Mutating an antibody Fv against a DUF433 protein

The target is a DUF433 domain-containing protein from the Terrabacteria group, and the sequence used here may be just one domain of it.

Target sequence: MKLPEAPELVREIVGEHPYDYYPLGQFVVIAPGVCGGRPTFKYTRLEVSAVLSLLSEGRSIDEVAAAYAMSNLRQEAIREALRLADEALTHPRLND

The site includes target L54 and A65 to S71 in helices, V14 and H17 in strands, and loop residues G15, E16, Y43 to R45, R59 and N72 to R74. The binder is an antibody Fv, numbered sequentially along each chain. Its residues carry the label VH or VL, and unlabelled residues are the target's.

Starting design: VH: EVQLQQSGPELVKPGASVKISCKASGYTFTNHAINWVKQSHGKNLEWIGLINPSNDVIRYNQKFKGKATLTVDKSSRTAYMELLSLTSEDSAVYYCARPFPGQTYLDVWGAGTTVTVSS VL: DIQMTQTTSSLSASLGDRVTISCRASQDINDDLHWYQQKPDGTVNLLIFYADELDSGVPSRFSGSGSGTDYSLTISNLEQEDIATYFCQQFYLGTLTFGGGTKLEIK

Predicted starting complex, target first:
Amino acid sequence: MKLPEAPELVREIVGEHPYDYYPLGQFVVIAPGVCGGRPTFKYTRLEVSAVLSLLSEGRSIDEVAAAYAMSNLRQEAIREALRLADEALTHPRLND
Amino acid sequence: EVQLQQSGPELVKPGASVKISCKASGYTFTNHAINWVKQSHGKNLEWIGLINPSNDVIRYNQKFKGKATLTVDKSSRTAYMELLSLTSEDSAVYYCARPFPGQTYLDVWGAGTTVTVSS
Amino acid sequence: DIQMTQTTSSLSASLGDRVTISCRASQDINDDLHWYQQKPDGTVNLLIFYADELDSGVPSRFSGSGSGTDYSLTISNLEQEDIATYFCQQFYLGTLTFGGGTKLEIK
Repeated sequence: MKLPEAPELVREIVGEHPYDYYPLGQFVVIAPGVCGGRPTFKYTRLEVSAVLSLLSEGRSIDEVAAAYAMSNLRQEAIREALRLADEALTHPRLND
Repeated sequence: EVQLQQSGPELVKPGASVKISCKASGYTFTNHAINWVKQSHGKNLEWIGLINPSNDVIRYNQKFKGKATLTVDKSSRTAYMELLSLTSEDSAVYYCARPFPGQTYLDVWGAGTTVTVSS
Repeated sequence: DIQMTQTTSSLSASLGDRVTISCRASQDINDDLHWYQQKPDGTVNLLIFYADELDSGVPSRFSGSGSGTDYSLTISNLEQEDIATYFCQQFYLGTLTFGGGTKLEIK
């Protein structure tokens, strides 16, 4: 398996509770039962789509990271979300 | 045990400034933002702002820009808030509080610091 | 800015009662809603996070519900130690605001 096209479930303990997720990258995950299974930033209930929408409205990466400093949202997490979106739009189909 | 230990009560004159402290213990200081909250007359809670020692980001409620200045000393694991140009409207209890990592709720609160501005 | 309204500022009830405290947001806050208990001595403790999740060590007689703009905290089987002021809090879109608080007294 070259890159995780079907990432494996990871289980961590956060506080005293399990946190189960499928990693899409270092910072972006799918956590079952969180936000309807839509991509979120790891350890948060902040949807990637919400952050991307703020960027599309003209806010900078710096402004978005600062707005969510409460949740420790880092600029590198936002940049990963952008790279994942770019890869999704431009990734070549390999099952031919 | 996770604790936020706040400095003692302050009695100050109008026009002066005051700096109050919030010392963290029992956790990795740089993993959590520190929020400051004002409570007037035992009633309304107002968010003043936050400082995140992991990336030095500071955010202020617009109402408190120019009134409050937030800083941290990472070596002593202490957050500070300085209130400037004090008036009787600044008399309140001031809390520091931290969020659970990655979350938007405040899981640990300090005991509060009473500031009394006497005219 | 998102306003949080607790229309009941003060509430009096008897031991063993069920009480419900309401909190309304000026817009949809997507369950980014938390409840705190402030004891008469000023001590503040988290009770419920994300509308309905109970913090560790909080008695099961406390529960939260709601979504969108309308949220509730319910205390069943009221006990003397529940004398406190209860605040809701949100942090949707990067600003933190509290409701005005509901003071609970036991008669």

All structures and effects described here come from a structural model and, though plausible, remain untested by experiment. Each mutant is compared with the parent sequence, meaning the best design so far.

What happens with VH N31D, in CDR-H1? Result: predicted binding is essentially unchanged, and the mutation is not kept. The backbone of VH N31 hydrogen-bonds to target N72, while aspartate makes no lasting contact. Around M70, VL L96 gains a contact and VH N35 loses one. The bond from VH position 31 seems dispensable.

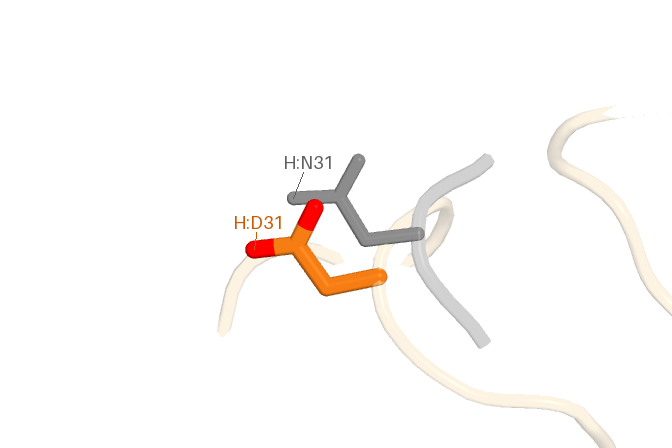
VH N31D has no target residue near enough to draw; in the close-ups the old side chain is gray, the new one orange and the target blue. In every panel, a dashed line is a polar contact in that particular model; the text counts only contacts that most of the models share.

How does VH F100W, in CDR-H3, fare? Result: predicted affinity is lower, so the parent sequence stays. Phenylalanine rests against target V14 and G15, whereas tryptophan lies against G15 and H17. Hydrogen bonds from VH N31 to N72 and VH R59 to A67 disappear, suggesting that the larger ring disturbs the fit.

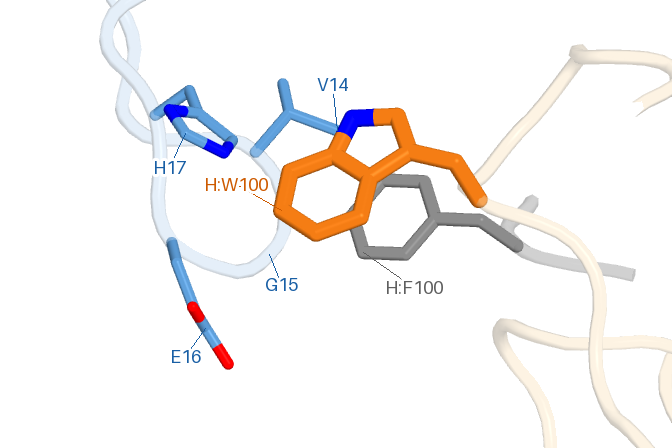
VH F100W beside target V14, G15, E16 and H17.

What about VH F100R with VH Q103A, both in CDR-H3? Result: predicted binding is improved, and this mutant becomes the parent sequence. Arginine keeps the contacts with target V14 and G15, probably through its aliphatic stem. Alanine gives up glutamine's hydrogen bond to the Y43 backbone and only grazes the target. Meanwhile VH P101 meets V14, the VH G102 backbone bonds to S71, and VL F49 reaches H17. The loop may settle more closely, but neither mutation can be credited alone.

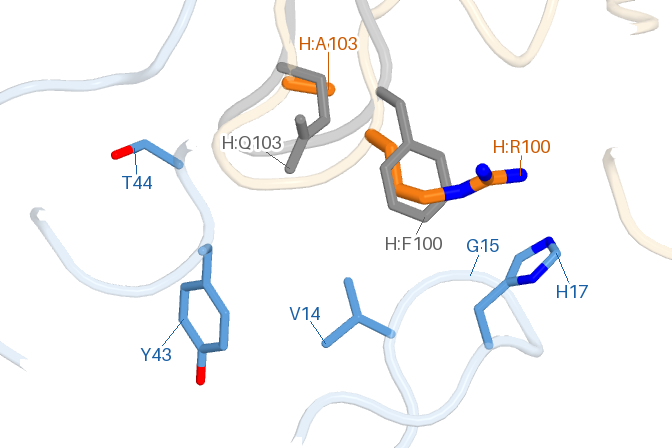
VH F100R and Q103A with target V14, G15, H17, Y43 and T44.

Suppose we combine VH R59E in CDR-H2 with VL Y50W in CDR-L2? Result: the predicted effect is negative, and both are dropped. Glutamate still touches target A66 but lacks arginine's hydrogen bond to the A67 backbone, plausibly because a carboxylate cannot donate to a carbonyl. Tryptophan lies against R45 as tyrosine does, and the VH G102 bond to S71 is lost. Either mutation could be responsible.

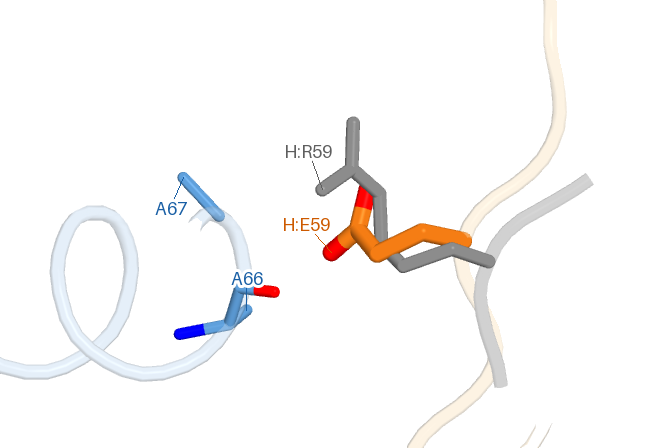
VH R59E next to target A66 and A67.

What does VH A103S do in CDR-H3? Result: it scores below the parent sequence and is discarded. Alanine lightly brushes target Y43, M70 and S71, and with serine the backbone here bonds to S71. However, VH G102 loses its own bond to S71, VH R100 leaves G15 and VH P101 leaves V14. Even an added hydroxyl appears enough to unsettle this loop.

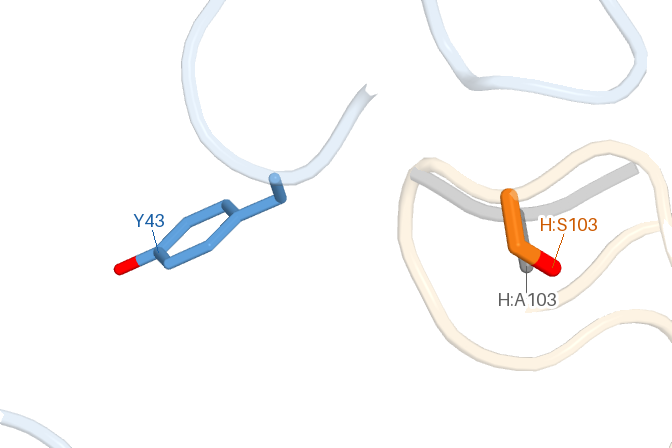
VH A103S near target Y43.

How do VL D55Y in CDR-L2 and VL L96W in CDR-L3 fare together? Result: predicted affinity is far lower, and neither is kept. Aspartate's hydrogen bond to target H17 goes, as does leucine's faint contact with M70, and neither aromatic replacement holds a contact. The binder shifts, pulling VH N52 from A69, VH V57 from A66 and VH P99 from M70. Added bulk is a likely cause, though we cannot say at which position.

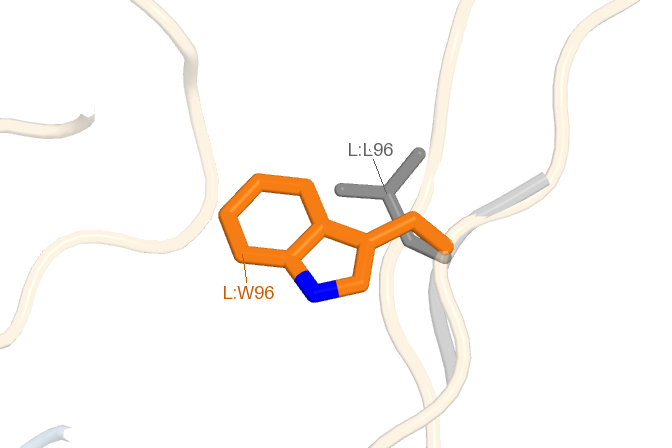
VL L96W, with the old binder laid onto the new pose and no target residue near enough to draw.

What follows from VL Y50P, in CDR-L2? Result: predicted binding is sharply reduced, and tyrosine stays. Its ring lies against target R45, a pairing that suits an aromatic face and a positive charge. Proline loses that contact and may also distort the loop. Further away, VH R100 separates from V14 and G15, and VH N35 from M70.

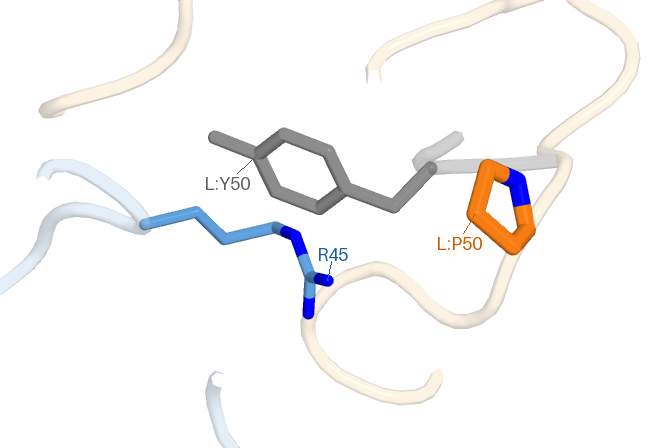
VL Y50P and target R45.

What if CDR-H3 receives VH R100W? Result: the mutant scores far below the parent sequence and is rejected. Arginine lies along target V14 and G15, but with tryptophan the model cannot place the binder reliably, so there are no new contacts to interpret. Tryptophan has now lost to both phenylalanine and arginine here, suggesting that its broad double ring fits poorly.

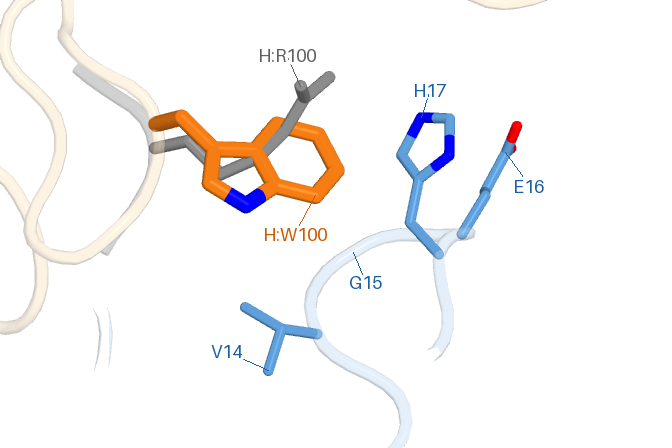
VH R100W with target V14, G15, E16 and H17.

And VH A33E, in CDR-H1? Result: the predicted effect is strongly negative, so alanine remains. It sits just at the edge of contact with target A69 and M70, and the glutamate mutant yields no trustworthy complex. A longer, charged side chain may have neither room nor a partner beside these nonpolar residues.

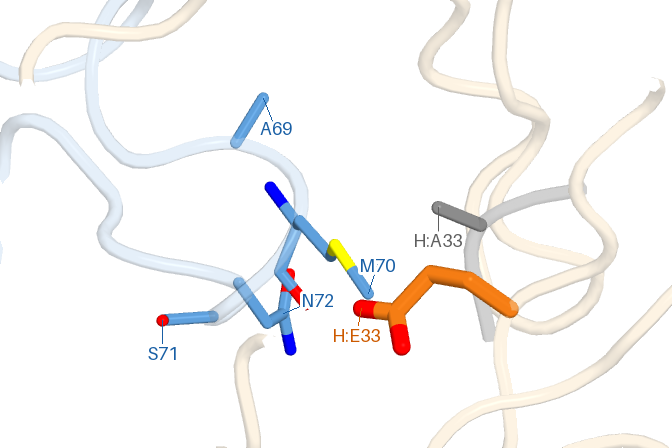
VH A33E near target A69, M70, S71 and N72.

How does VH N55Q, in CDR-H2, compare? Result: predicted affinity is higher, and the mutation joins the parent sequence. Asparagine has no persistent target contact, while glutamine hydrogen-bonds to N72 and the backbone of L73. The amide chemistry is the same, so the extra methylene probably supplies the reach needed to engage this loop.

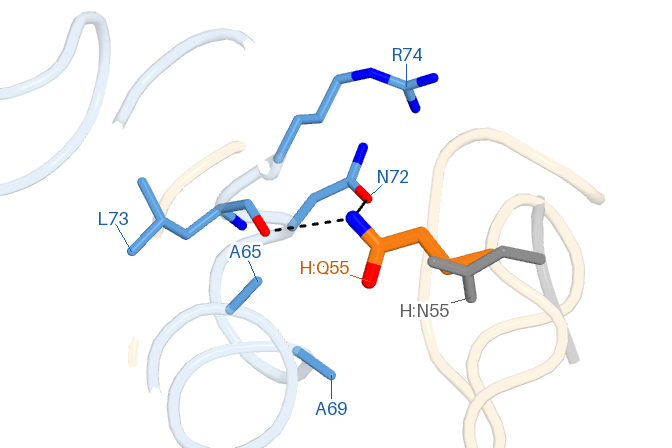
VH N55Q with target A65, A69, N72, L73 and R74.

What is the effect of VH P101L, in CDR-H3? Result: this mutant scores above the parent sequence and replaces it. Proline touches target V14, whereas leucine packs against Y43, and VL L93 gains a contact with L54. A longer hydrophobic side chain likely makes good use of the tyrosine ring, though freeing the backbone from proline could also help.

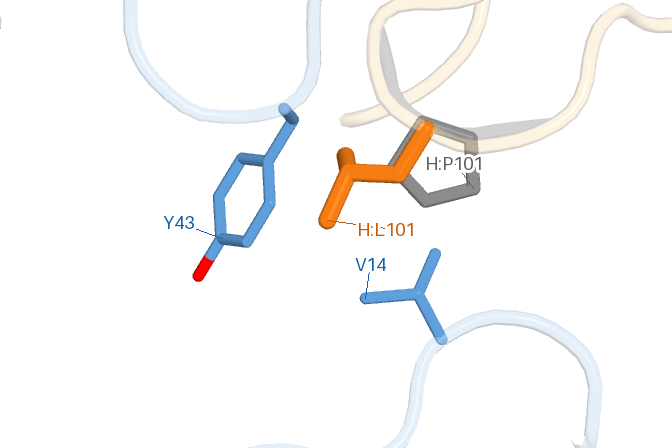
VH P101L beside target V14 and Y43.

Where does VL F91N, in CDR-L3, leave us? Result: predicted binding is reduced, and phenylalanine is retained. Its ring nestles against target Y68 and M70, while asparagine only skims M70. The VL L93 contact with L54 and the VH A103 backbone bond to S71 also go. A small polar amide seems a poor cover for this hydrophobic patch.

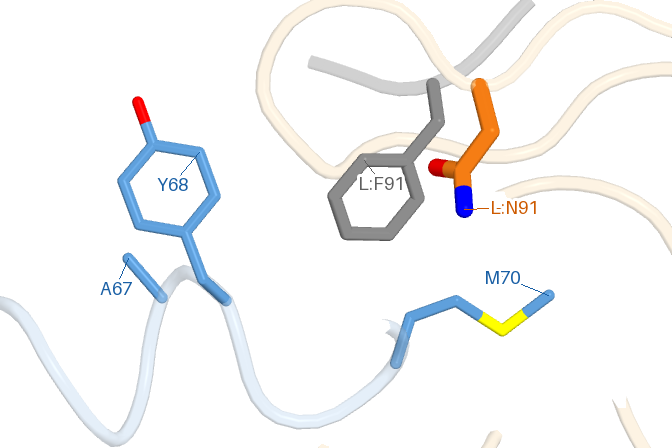
VL F91N with target A67, Y68 and M70.

What happens with VH S54Y, in CDR-H2? Result: the predicted effect is neutral, and the parent sequence stands. Serine's hydrogen bond to target N72 is exchanged for tyrosine packing against R74. VH N31 gains a bond to R74, while VH Q55 loses its bond to N72. The gains and losses apparently cancel.

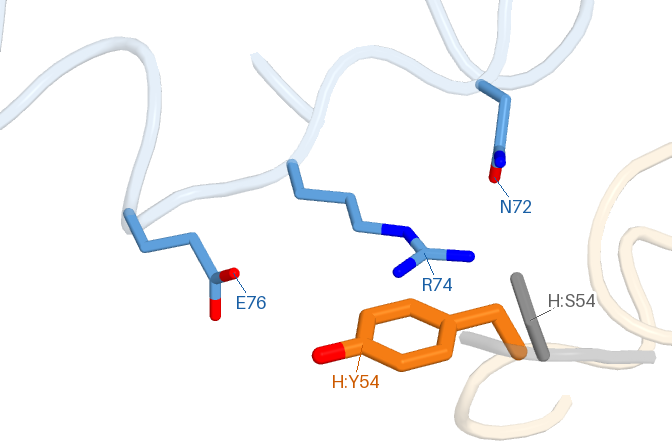
VH S54Y near target N72, R74 and E76.

How does VH N35K, at the end of CDR-H1, fare? Result: predicted affinity is much lower, and the mutation is dropped. Asparagine sits against target M70, which lysine scarcely contacts. VH V57 also leaves A66, and VH G102 loses its bond to S71. A long, charged side chain is probably hard to bury beside the methionine.

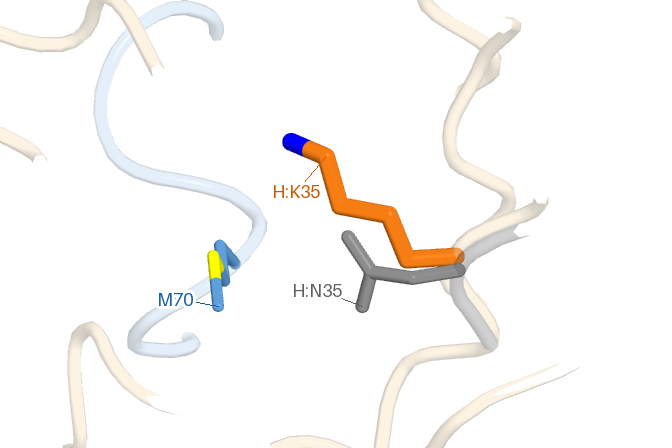
VH N35K and target M70.

What about VH A33M in CDR-H1 together with VL D55Y in CDR-L2? Result: predicted binding is greatly reduced, and neither is carried forward. Methionine contacts target M70 and N72 more fully than alanine, but VH N52 loses its hydrogen bonds to A69 and N72, and VH S54 its bond to N72. Tyrosine again forfeits aspartate's bond to H17. Crowding by methionine is plausible, but neither mutation is tested alone, so the cause remains open.

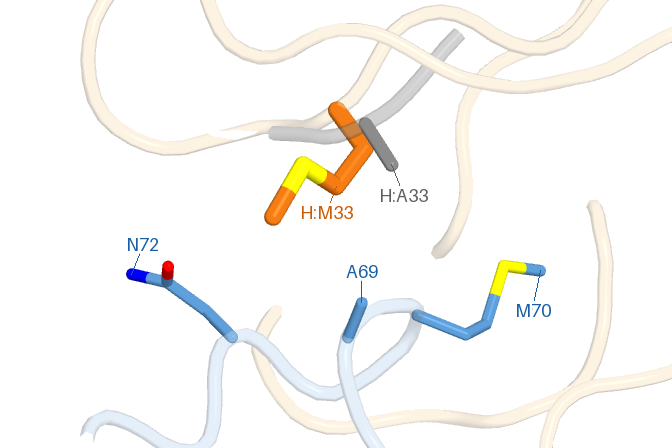
VH A33M with target A69, M70 and N72.

What does VH V57I do in CDR-H2? Result: the mutant scores about level with the parent sequence and is not adopted. Both branched side chains rest on target A66 and A69, and the VH Q55 bond to N72 is lost. Valine seems to cover these alanines adequately already.

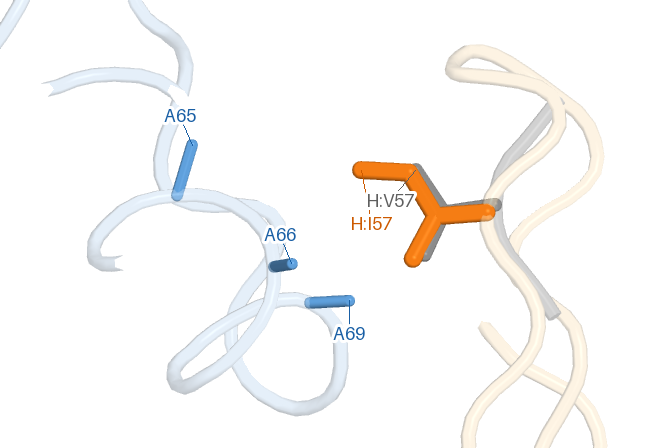
VH V57I beside target A65, A66 and A69.

The best design overall carries VH N55Q, F100R, P101L and Q103A, with VL unchanged. It scores far above the starting design, and its interface is predicted with confidence.

Final design: VH: EVQLQQSGPELVKPGASVKISCKASGYTFTNHAINWVKQSHGKNLEWIGLINPSQDVIRYNQKFKGKATLTVDKSSRTAYMELLSLTSEDSAVYYCARPRLGATYLDVWGAGTTVTVSS VL: DIQMTQTTSSLSASLGDRVTISCRASQDINDDLHWYQQKPDGTVNLLIFYADELDSGVPSRFSGSGSGTDYSLTISNLEQEDIATYFCQQFYLGTLTFGGGTKLEIK

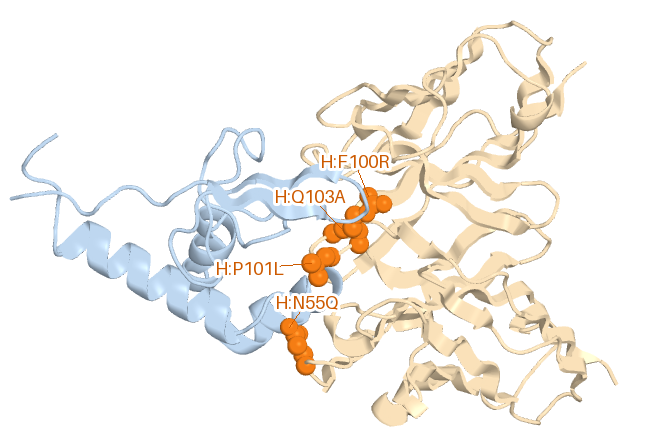
The whole final complex, with the target pale blue, the binder pale orange and side chains that differ from the start as orange spheres.

So what does this target want from a binder? The predictions favor a close, uncharged enclosure for target M70, formed by VH N35, L50, P99 and L106 and VL F91, whose ring also covers Y68. Nearby, VL L93 meets L54 and Y68, and a branched hydrophobic residue at VH 57 covers A66 and A69. The N72 loop suits polar partners: VH N52, S54 and a glutamine at VH 55 long enough to reach L73.

In CDR-H3, the favored combination is VH R100 along V14 and G15, VH L101 against Y43, and small VH G102 and A103, whose backbones bond to S71. In CDR-L2, aromatic VL Y50 and acidic VL E53 engage R45, while VL D55 and S56 bond to H17.

The predictions argue against charge beside M70 at VH 33 or 35, tryptophan at VH 100, serine at VH 103, proline at VL 50 and a small polar residue at VL 91. Tyrosine at VL 55 is also suspect, though it appears only alongside other mutations.